Minibinder design against a Macrolepiota fuliginosa carbohydrate-binding protein

The surface that this binder covers is made mostly of loops, with some strand, and mixes hydrophobic side chains with polar and charged ones. It belongs to a carbohydrate-binding module family 13 protein from Macrolepiota fuliginosa MF-IS2. The binder is a 65-residue minibinder with three helices.

Target sequence: MKSSYLSLLAFVASALAQTQVLHPNRDSKMCLDARDRRFVNGTAVQLWPCNDTPAQELNFDFGPTAIRFGKTGFCLDATANPVDGTPMRVWECGSLPEQQWLSTVTAIGGVIQLVGTTSTKVASDLLCLDLNRSDHASGTLVQVGTCVKGMTNQIWSN

Starting binder sequence: QPKKFASPEDRADYNLKLQNKAIALAKDPDRDEKEYQETLKEVEEMYRQNGKEGQIPNFKEYLKQ

Predicted complex (target, then binder):
Amino acid sequence: MKSSYLSLLAFVASALAQTQVLHPNRDSKMCLDARDRRFVNGTAVQLWPCNDTPAQELNFDFGPTAIRFGKTGFCLDATANPVDGTPMRVWECGSLPEQQWLSTVTAIGGVIQLVGTTSTKVASDLLCLDLNRSDHASGTLVQVGTCVKGMTNQIWSN
Amino acid sequence: QPKKFASPEDRADYNLKLQNKAIALAKDPDRDEKEYQETLKEVEEMYRQNGKEGQIPNFKEYLKQ
Repeated sequence: MKSSYLSLLAFVASALAQTQVLHPNRDSKMCLDARDRRFVNGTAVQLWPCNDTPAQELNFDFGPTAIRFGKTGFCLDATANPVDGTPMRVWECGSLPEQQWLSTVTAIGGVIQLVGTTSTKVASDLLCLDLNRSDHASGTLVQVGTCVKGMTNQIWSN
Repeated sequence: QPKKFASPEDRADYNLKLQNKAIALAKDPDRDEKEYQETLKEVEEMYRQNGKEGQIPNFKEYLKQ
């Protein structure tokens, strides 16, 4: 009966401990952050030094996913009609198209594409989670931008 | 045969494009069902190669939310 015991522990460890952060381009000192820990509709999303607060604690899956701020009931949200350069916001989770992402994030890096509001058949319409600068300055707003293969400003790691 | 990639960025691009194809087919009421099922098999293998076996999505169910 030893294998049943170990299987239960493995499921618990792998399934339930999935509070994650998002680091820009493997920079483990910086995190995607809900500004001022304000969980209200319209709060800005920024880079900030990682600080182990609810502003930076995310739940999301590899593949199709919402990106939830822990148990707050708020999600990463692109607005209803996003374009290249549109800033991200915190918004109540609601199964909205602007909250539907495709994540390829791993520890070594991946991209996060917006899928709910754009056609996945037209490459020039694809929007990815993006930074408009590469120095990872505190307070830099997180936005979407046209997806570009290999653009380090669109690489995120956990 | 597992896909091999020159860089993590190439792997991320492949993973993204394959899933974009699967999503587009899932949304298409006139899709070629054989093509869709073949694409899903590729997605399953890609998930396995990224250590995500058991997390393979139901693309139709996700899009209906």

In the starting design, binder helix 1 lies across target Leu102, Thr104, Val111 and Gln113, and its early turns reach target Lys149. Helix 2 meets target Phe62, while helix 3 touches both Phe62 and Pro64. All structures and binding outcomes here are predictions from a computed model of the interface, not measurements. Each variant makes one replacement in the running best, which at first is the starting design.

1. A6S adds a hydroxyl to binder Ala6, a loop residue with no lasting contact with the target. The predicted verdict is neutral for binding, and the running best is unchanged. Ser6 finds no stable partner either, which probably explains why the added polarity matters so little.

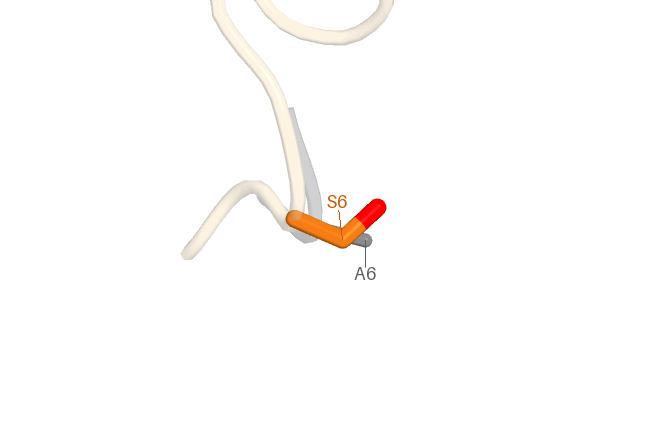
The A6S site, with the old side chain gray and the new one orange; target residues, blue in close-ups, are too distant to be drawn here. Dashes in these pictures mark polar contacts in a single prediction; the text follows the consensus of the predictions, so the two can differ.

2. A12L enlarges binder Ala12 in helix 1, whose methyl group only grazes target Thr104, Gly110 and Val111. Against the target, this variant is predicted to perform worse than the running best, and it is dropped. Leu12 rests on Thr104 and Gly110, and new hydrogen bonds form elsewhere. However, binder Pro8 leaves target Ile108, and binder Glu9 loses both its salt bridge to target Arg26 and its contact with Gly150. Leucine's shape may fit this patch too poorly to repay the rearrangement.

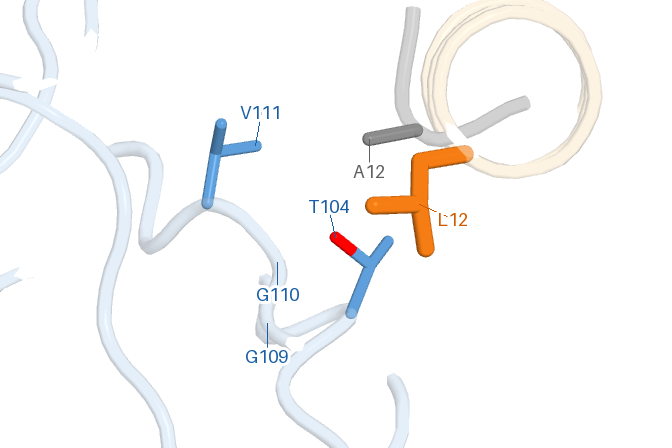
A12L beside target Thr104, Gly109, Gly110 and Val111.

3. L16R puts a charged side chain in place of binder Leu16, which sits in helix 1 among target Leu102, Thr104, Val111 and Gln113. One would expect this variant to bind far more weakly than the running best, so Leu16 stays. The modelled complex has no reliable arrangement from which to read new contacts. A likely reason for the loss is that arginine brings a long, strongly hydrated side chain into a largely nonpolar site at the center of the interface.

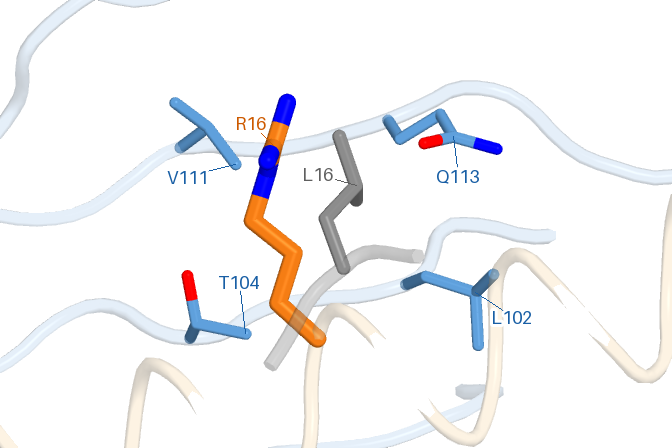
L16R with target Leu102, Thr104, Val111 and Gln113.

4. A12I returns to binder Ala12 and its faint contact with target Thr104, Gly110 and Val111. For binding to the target, the replacement is predicted to be beneficial, and this variant becomes the running best. Ile12 lies against target Gly109, Gly110 and Val111. Glycines leave their backbone exposed, and isoleucine, which branches at the beta carbon, probably covers it with nonpolar bulk held close to the helix. Binder Pro8 and Glu9 lose target Ile108 and Arg26 here too, so those losses alone do not explain the leucine result.

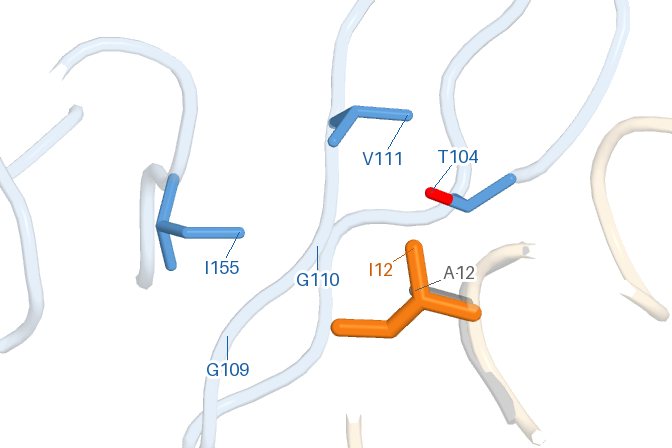
A12I with target Thr104, Gly109, Gly110, Val111 and Ile155.

5. Q19G removes the side chain of binder Gln19, a helix 1 residue that leans on target Leu102. If it is introduced, binding is expected to improve, and it is carried forward with Ile12 as the running best. Gly19 hardly reaches Leu102, but the contacts of helix 3 change. Binder Gln55 now touches target Asp61 and hydrogen-bonds to the Phe62 backbone, and binder Asn58 hydrogen-bonds to Asp61, while binder Pro57 leaves target Pro64. Glycine usually costs helix stability, but here the freed space may let the binder settle better against this loop.

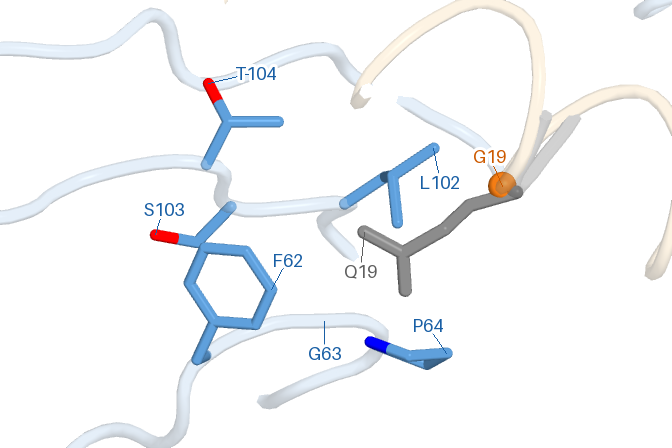
Q19G near target Phe62, Gly63, Pro64, Leu102, Ser103 and Thr104.

6. I12V trims a carbon from binder Ile12, which covers target Gly109, Gly110 and Val111. The computed verdict is neutral for binding, and Ile12 is retained. Val12 still meets Gly110 and Val111, though it gives up Gly109. This suggests that the beta-branched shape common to both residues matters more than isoleucine's extra reach.

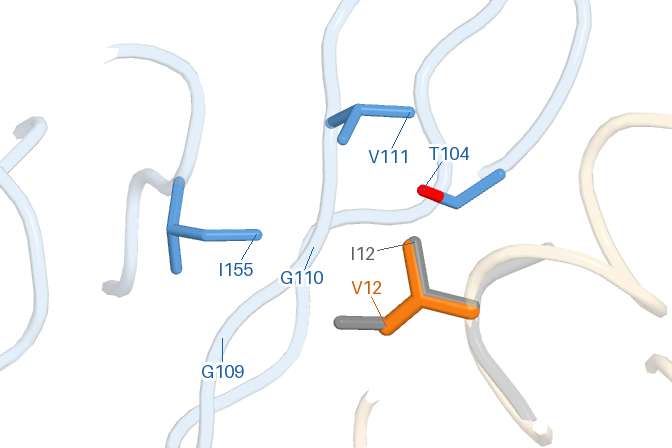
I12V beside target Thr104, Gly109, Gly110, Val111 and Ile155.

7. N15S shortens binder Asn15, which lies against target Thr104 from helix 1. The variant is predicted to perform on par with the running best and is not adopted. Ser15 keeps the Thr104 contact, so a smaller polar group appears to serve about as well as the amide.

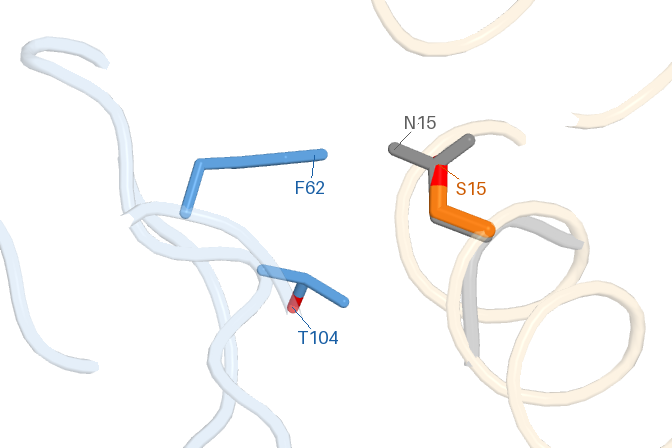
N15S with target Phe62 and Thr104.

8. N50I places a branched hydrophobic residue at binder Asn50, which touches target Phe62 and Thr106 from helix 2. For binding, the replacement is predicted to be strongly detrimental, and Asn50 stays. Ile50 keeps Phe62 but not Thr106, and the binder shifts on the target. Binder Asn15 loses target Thr104, and binder Gln55 loses its hold on target Asp61 and the Phe62 backbone. An aromatic neighbor might seem to invite a hydrophobic partner, but isoleucine probably cannot occupy asparagine's space without displacing the binder.

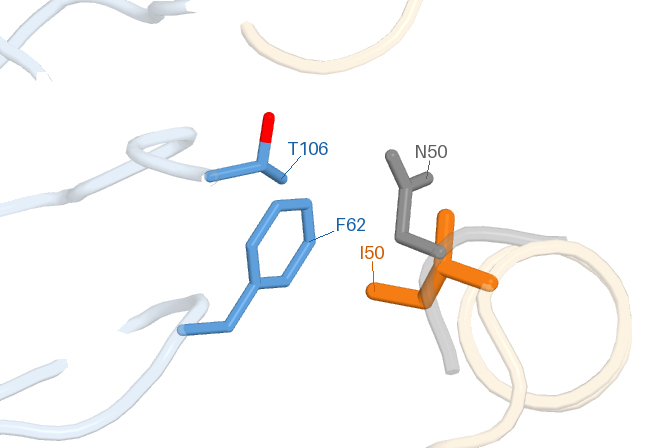
N50I next to target Phe62 and Thr106.

9. I12Q exchanges binder Ile12, the cover for target Gly109, Gly110 and Val111, for a longer polar residue. One would expect weaker binding than with the running best, and the variant is set aside. Gln12 reaches the glycines but no longer touches Val111. Isoleucine and valine both make that contact, whereas leucine and glutamine do not, which points to Val111 as an important nonpolar partner.

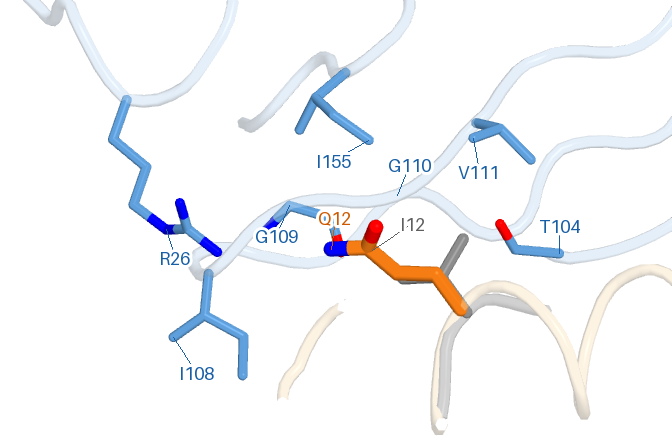
I12Q among target Arg26, Thr104, Ile108, Gly109, Gly110, Val111 and Ile155.

10. D13W puts a large aromatic ring at binder Asp13, a helix 1 residue lying against target Lys149. If it is introduced, binding is predicted to weaken greatly, so Asp13 is kept. Trp13 spreads over target Cys147, Val148 and Lys149, and some packing is gained elsewhere, but binder Gln55 and Asn58 lose their links to the target's Asp61–Phe62 segment. The ring may push the binder off its preferred seat, and removing a negative charge beside a lysine could add to the cost.

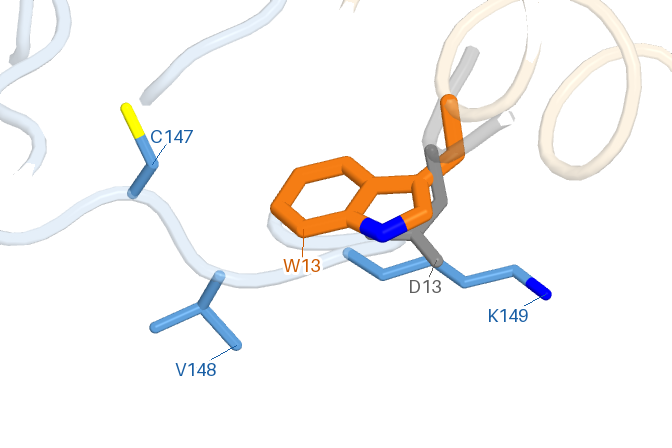
D13W with target Cys147, Val148 and Lys149.

11. E42D shortens binder Glu42, a helix 2 residue with no consistent target partner. The modelled verdict is neutral for binding, leaving the running best as it is. Asp42 also stays out of the interface and keeps the same charge, so the target presumably sees little difference.

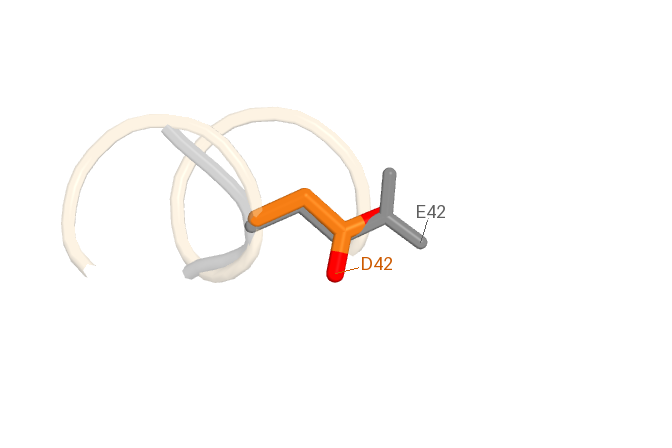
E42D, with no target residue near enough to be drawn.

12. Y62L removes the aromatic ring of binder Tyr62, which rests on target Pro64 from helix 3. Against the target, the variant is computed to perform worse than the running best, and it is discarded. Leu62 holds no stable contact, and the binder moves, with its Ile23 now meeting target Val115. Aromatic rings stack well on proline, and leucine probably lacks the reach and flat face to do the same job.

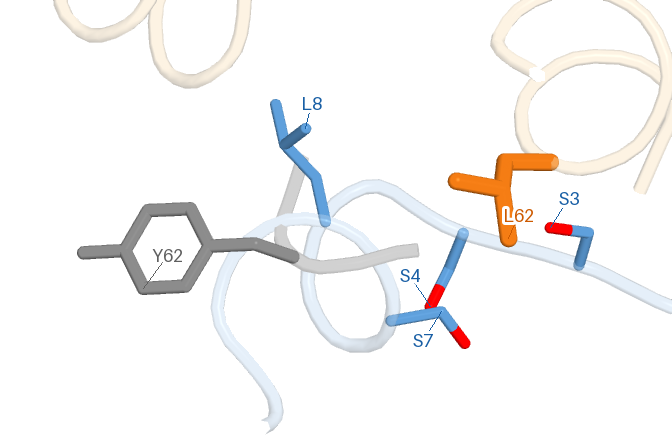
Y62L, with the old binder laid onto the new pose and target Ser3, Ser4, Ser7 and Leu8 drawn.

13. N20Q adds a methylene to binder Asn20, which hydrogen-bonds from helix 1 to target Gln113. Compared with the running best, one would expect this variant to bind more weakly, and Asn20 remains. Gln20 keeps the hydrogen bond and also presses against target Gln113 and Thr120. Binder Ile23 and Pro57 gain contacts, but binder Met46, Asn50 and Gln55 part from target Phe62, Thr106 and Asp61, respectively. Making the same bond with a longer side chain may force the other helices into a poorer fit.

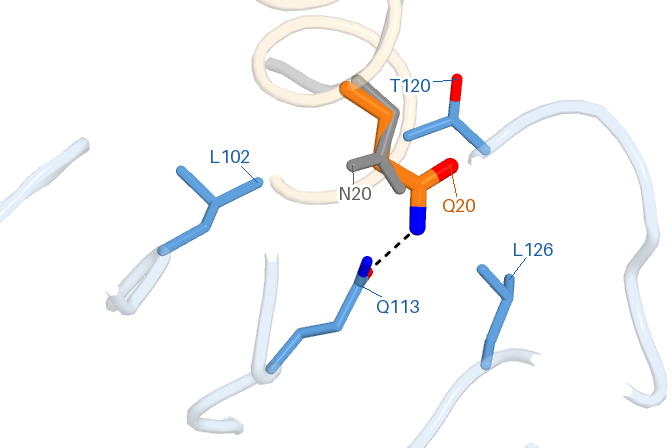
N20Q near target Leu102, Gln113, Thr120 and Leu126.

14. G19I gives a bulky nonpolar side chain to binder Gly19, which only brushes target Leu102. For binding to the target, this is predicted to be highly detrimental, and Gly19 is retained. Ile19 contacts target Pro64 and Leu102, and binder Pro57 returns to Pro64. Meanwhile, binder Asn58 loses its hydrogen bond to target Asp61, and binder Asn50 leaves target Thr106. Since glutamine also fares worse than glycine, a sizable side chain here probably acts as a wedge between binder and target.

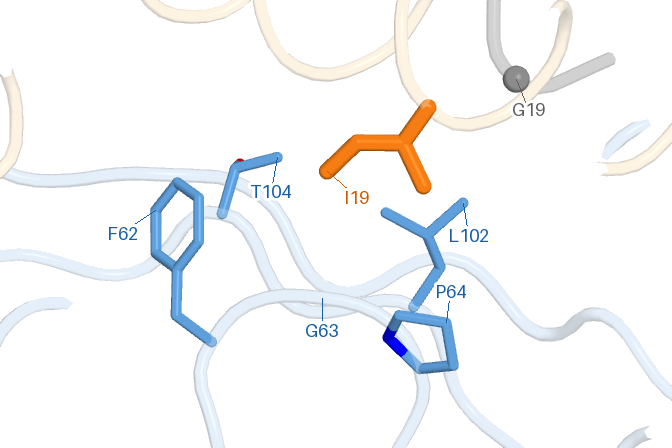
G19I with target Phe62, Gly63, Pro64, Leu102 and Thr104.

15. F59W enlarges the ring of binder Phe59, a helix 3 residue that sits on target Pro64. If it is introduced, binding is expected to weaken, so Phe59 stays. Trp59 touches target Leu102 as well as Pro64. Binder Ile23 also gains target Val115, and binder Tyr62 gains a hydrogen bond to target Asp61 and a contact with Thr65. These additions do not explain the result, though crowding by the larger ring is possible.

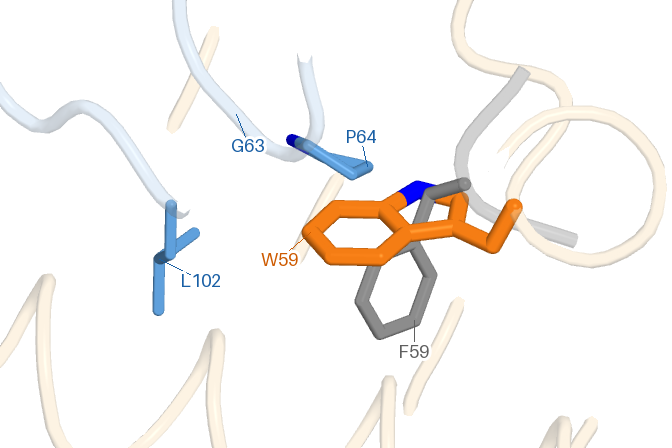
F59W beside target Gly63, Pro64 and Leu102.

16. I12Y brings a phenol ring to binder Ile12, where the branched side chain lies on target Gly109, Gly110 and Val111. The predicted verdict is strongly destabilizing for binding, and Ile12 is kept. Tyr12 hydrogen-bonds to the backbone of target Ile108 and touches Gly109, Gly110 and Ile155, but it loses Val111. The ring is probably too long for a spot that suits compact branching.

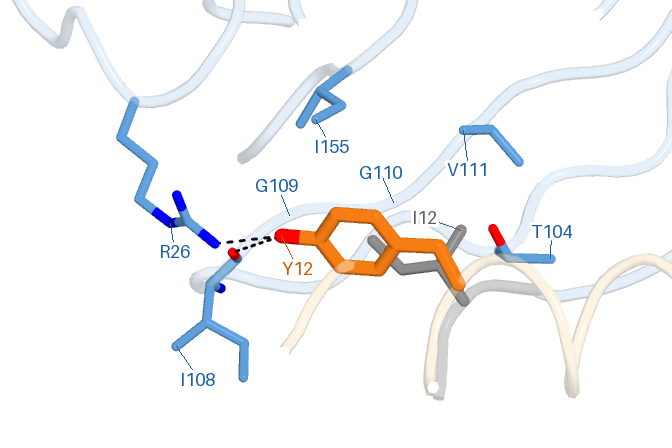
I12Y among target Arg26, Thr104, Ile108, Gly109, Gly110, Val111 and Ile155.

The best design overall is A12I/Q19G, which is predicted to bind far better than the starting design and has a confidently modelled interface.

Final binder sequence: QPKKFASPEDRIDYNLKLGNKAIALAKDPDRDEKEYQETLKEVEEMYRQNGKEGQIPNFKEYLKQ

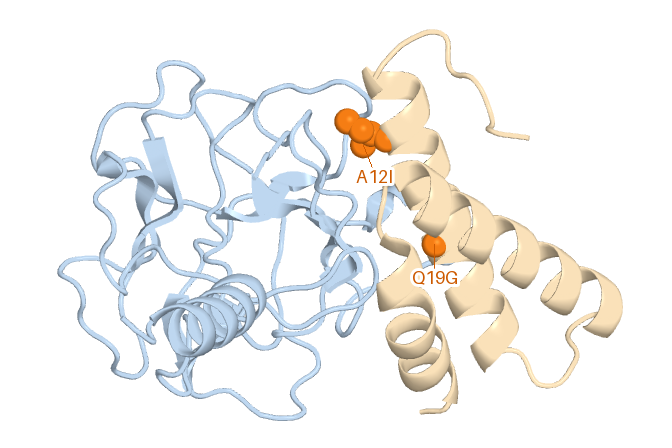
The whole final complex, with the target pale blue, the binder pale orange and the side chains that differ from the start (A12I/Q19G) as orange spheres.

The predictions favor a nonpolar anchor on binder helix 1. Leu16 sits among target Leu102, Thr104, Val111 and Gln113, and isoleucine or valine at binder position 12 covers target Gly110 and Val111. Glycine is the best of the residues tried at position 19, and asparagine is preferred to glutamine at position 20 for the hydrogen bond to target Gln113. Binder Asp10 forms a salt bridge with target Lys149, with binder Asp13 alongside, and position 15 accepts asparagine or serine.

On the other helices, the favored design surrounds target Phe62 with binder Met46, Tyr47, Asn50 and Lys52. Binder Gln55 and Asn58 supply hydrogen bonds to the target's Asp61–Phe62 segment, and the rings of binder Phe59 and Tyr62 rest on target Pro64. Conservative replacements away from the interface, at positions 6 and 42, change little.

The predictions most strongly disfavor arginine at binder position 16, large aromatics at 12 and 13, and isoleucine at 19 and 50. Leucine or glutamine at 12, tryptophan at 59 and leucine at 62 are also disfavored. Larger side chains often add local contacts while predicted binding falls, so a replacement is best judged by how the whole binder sits on the target.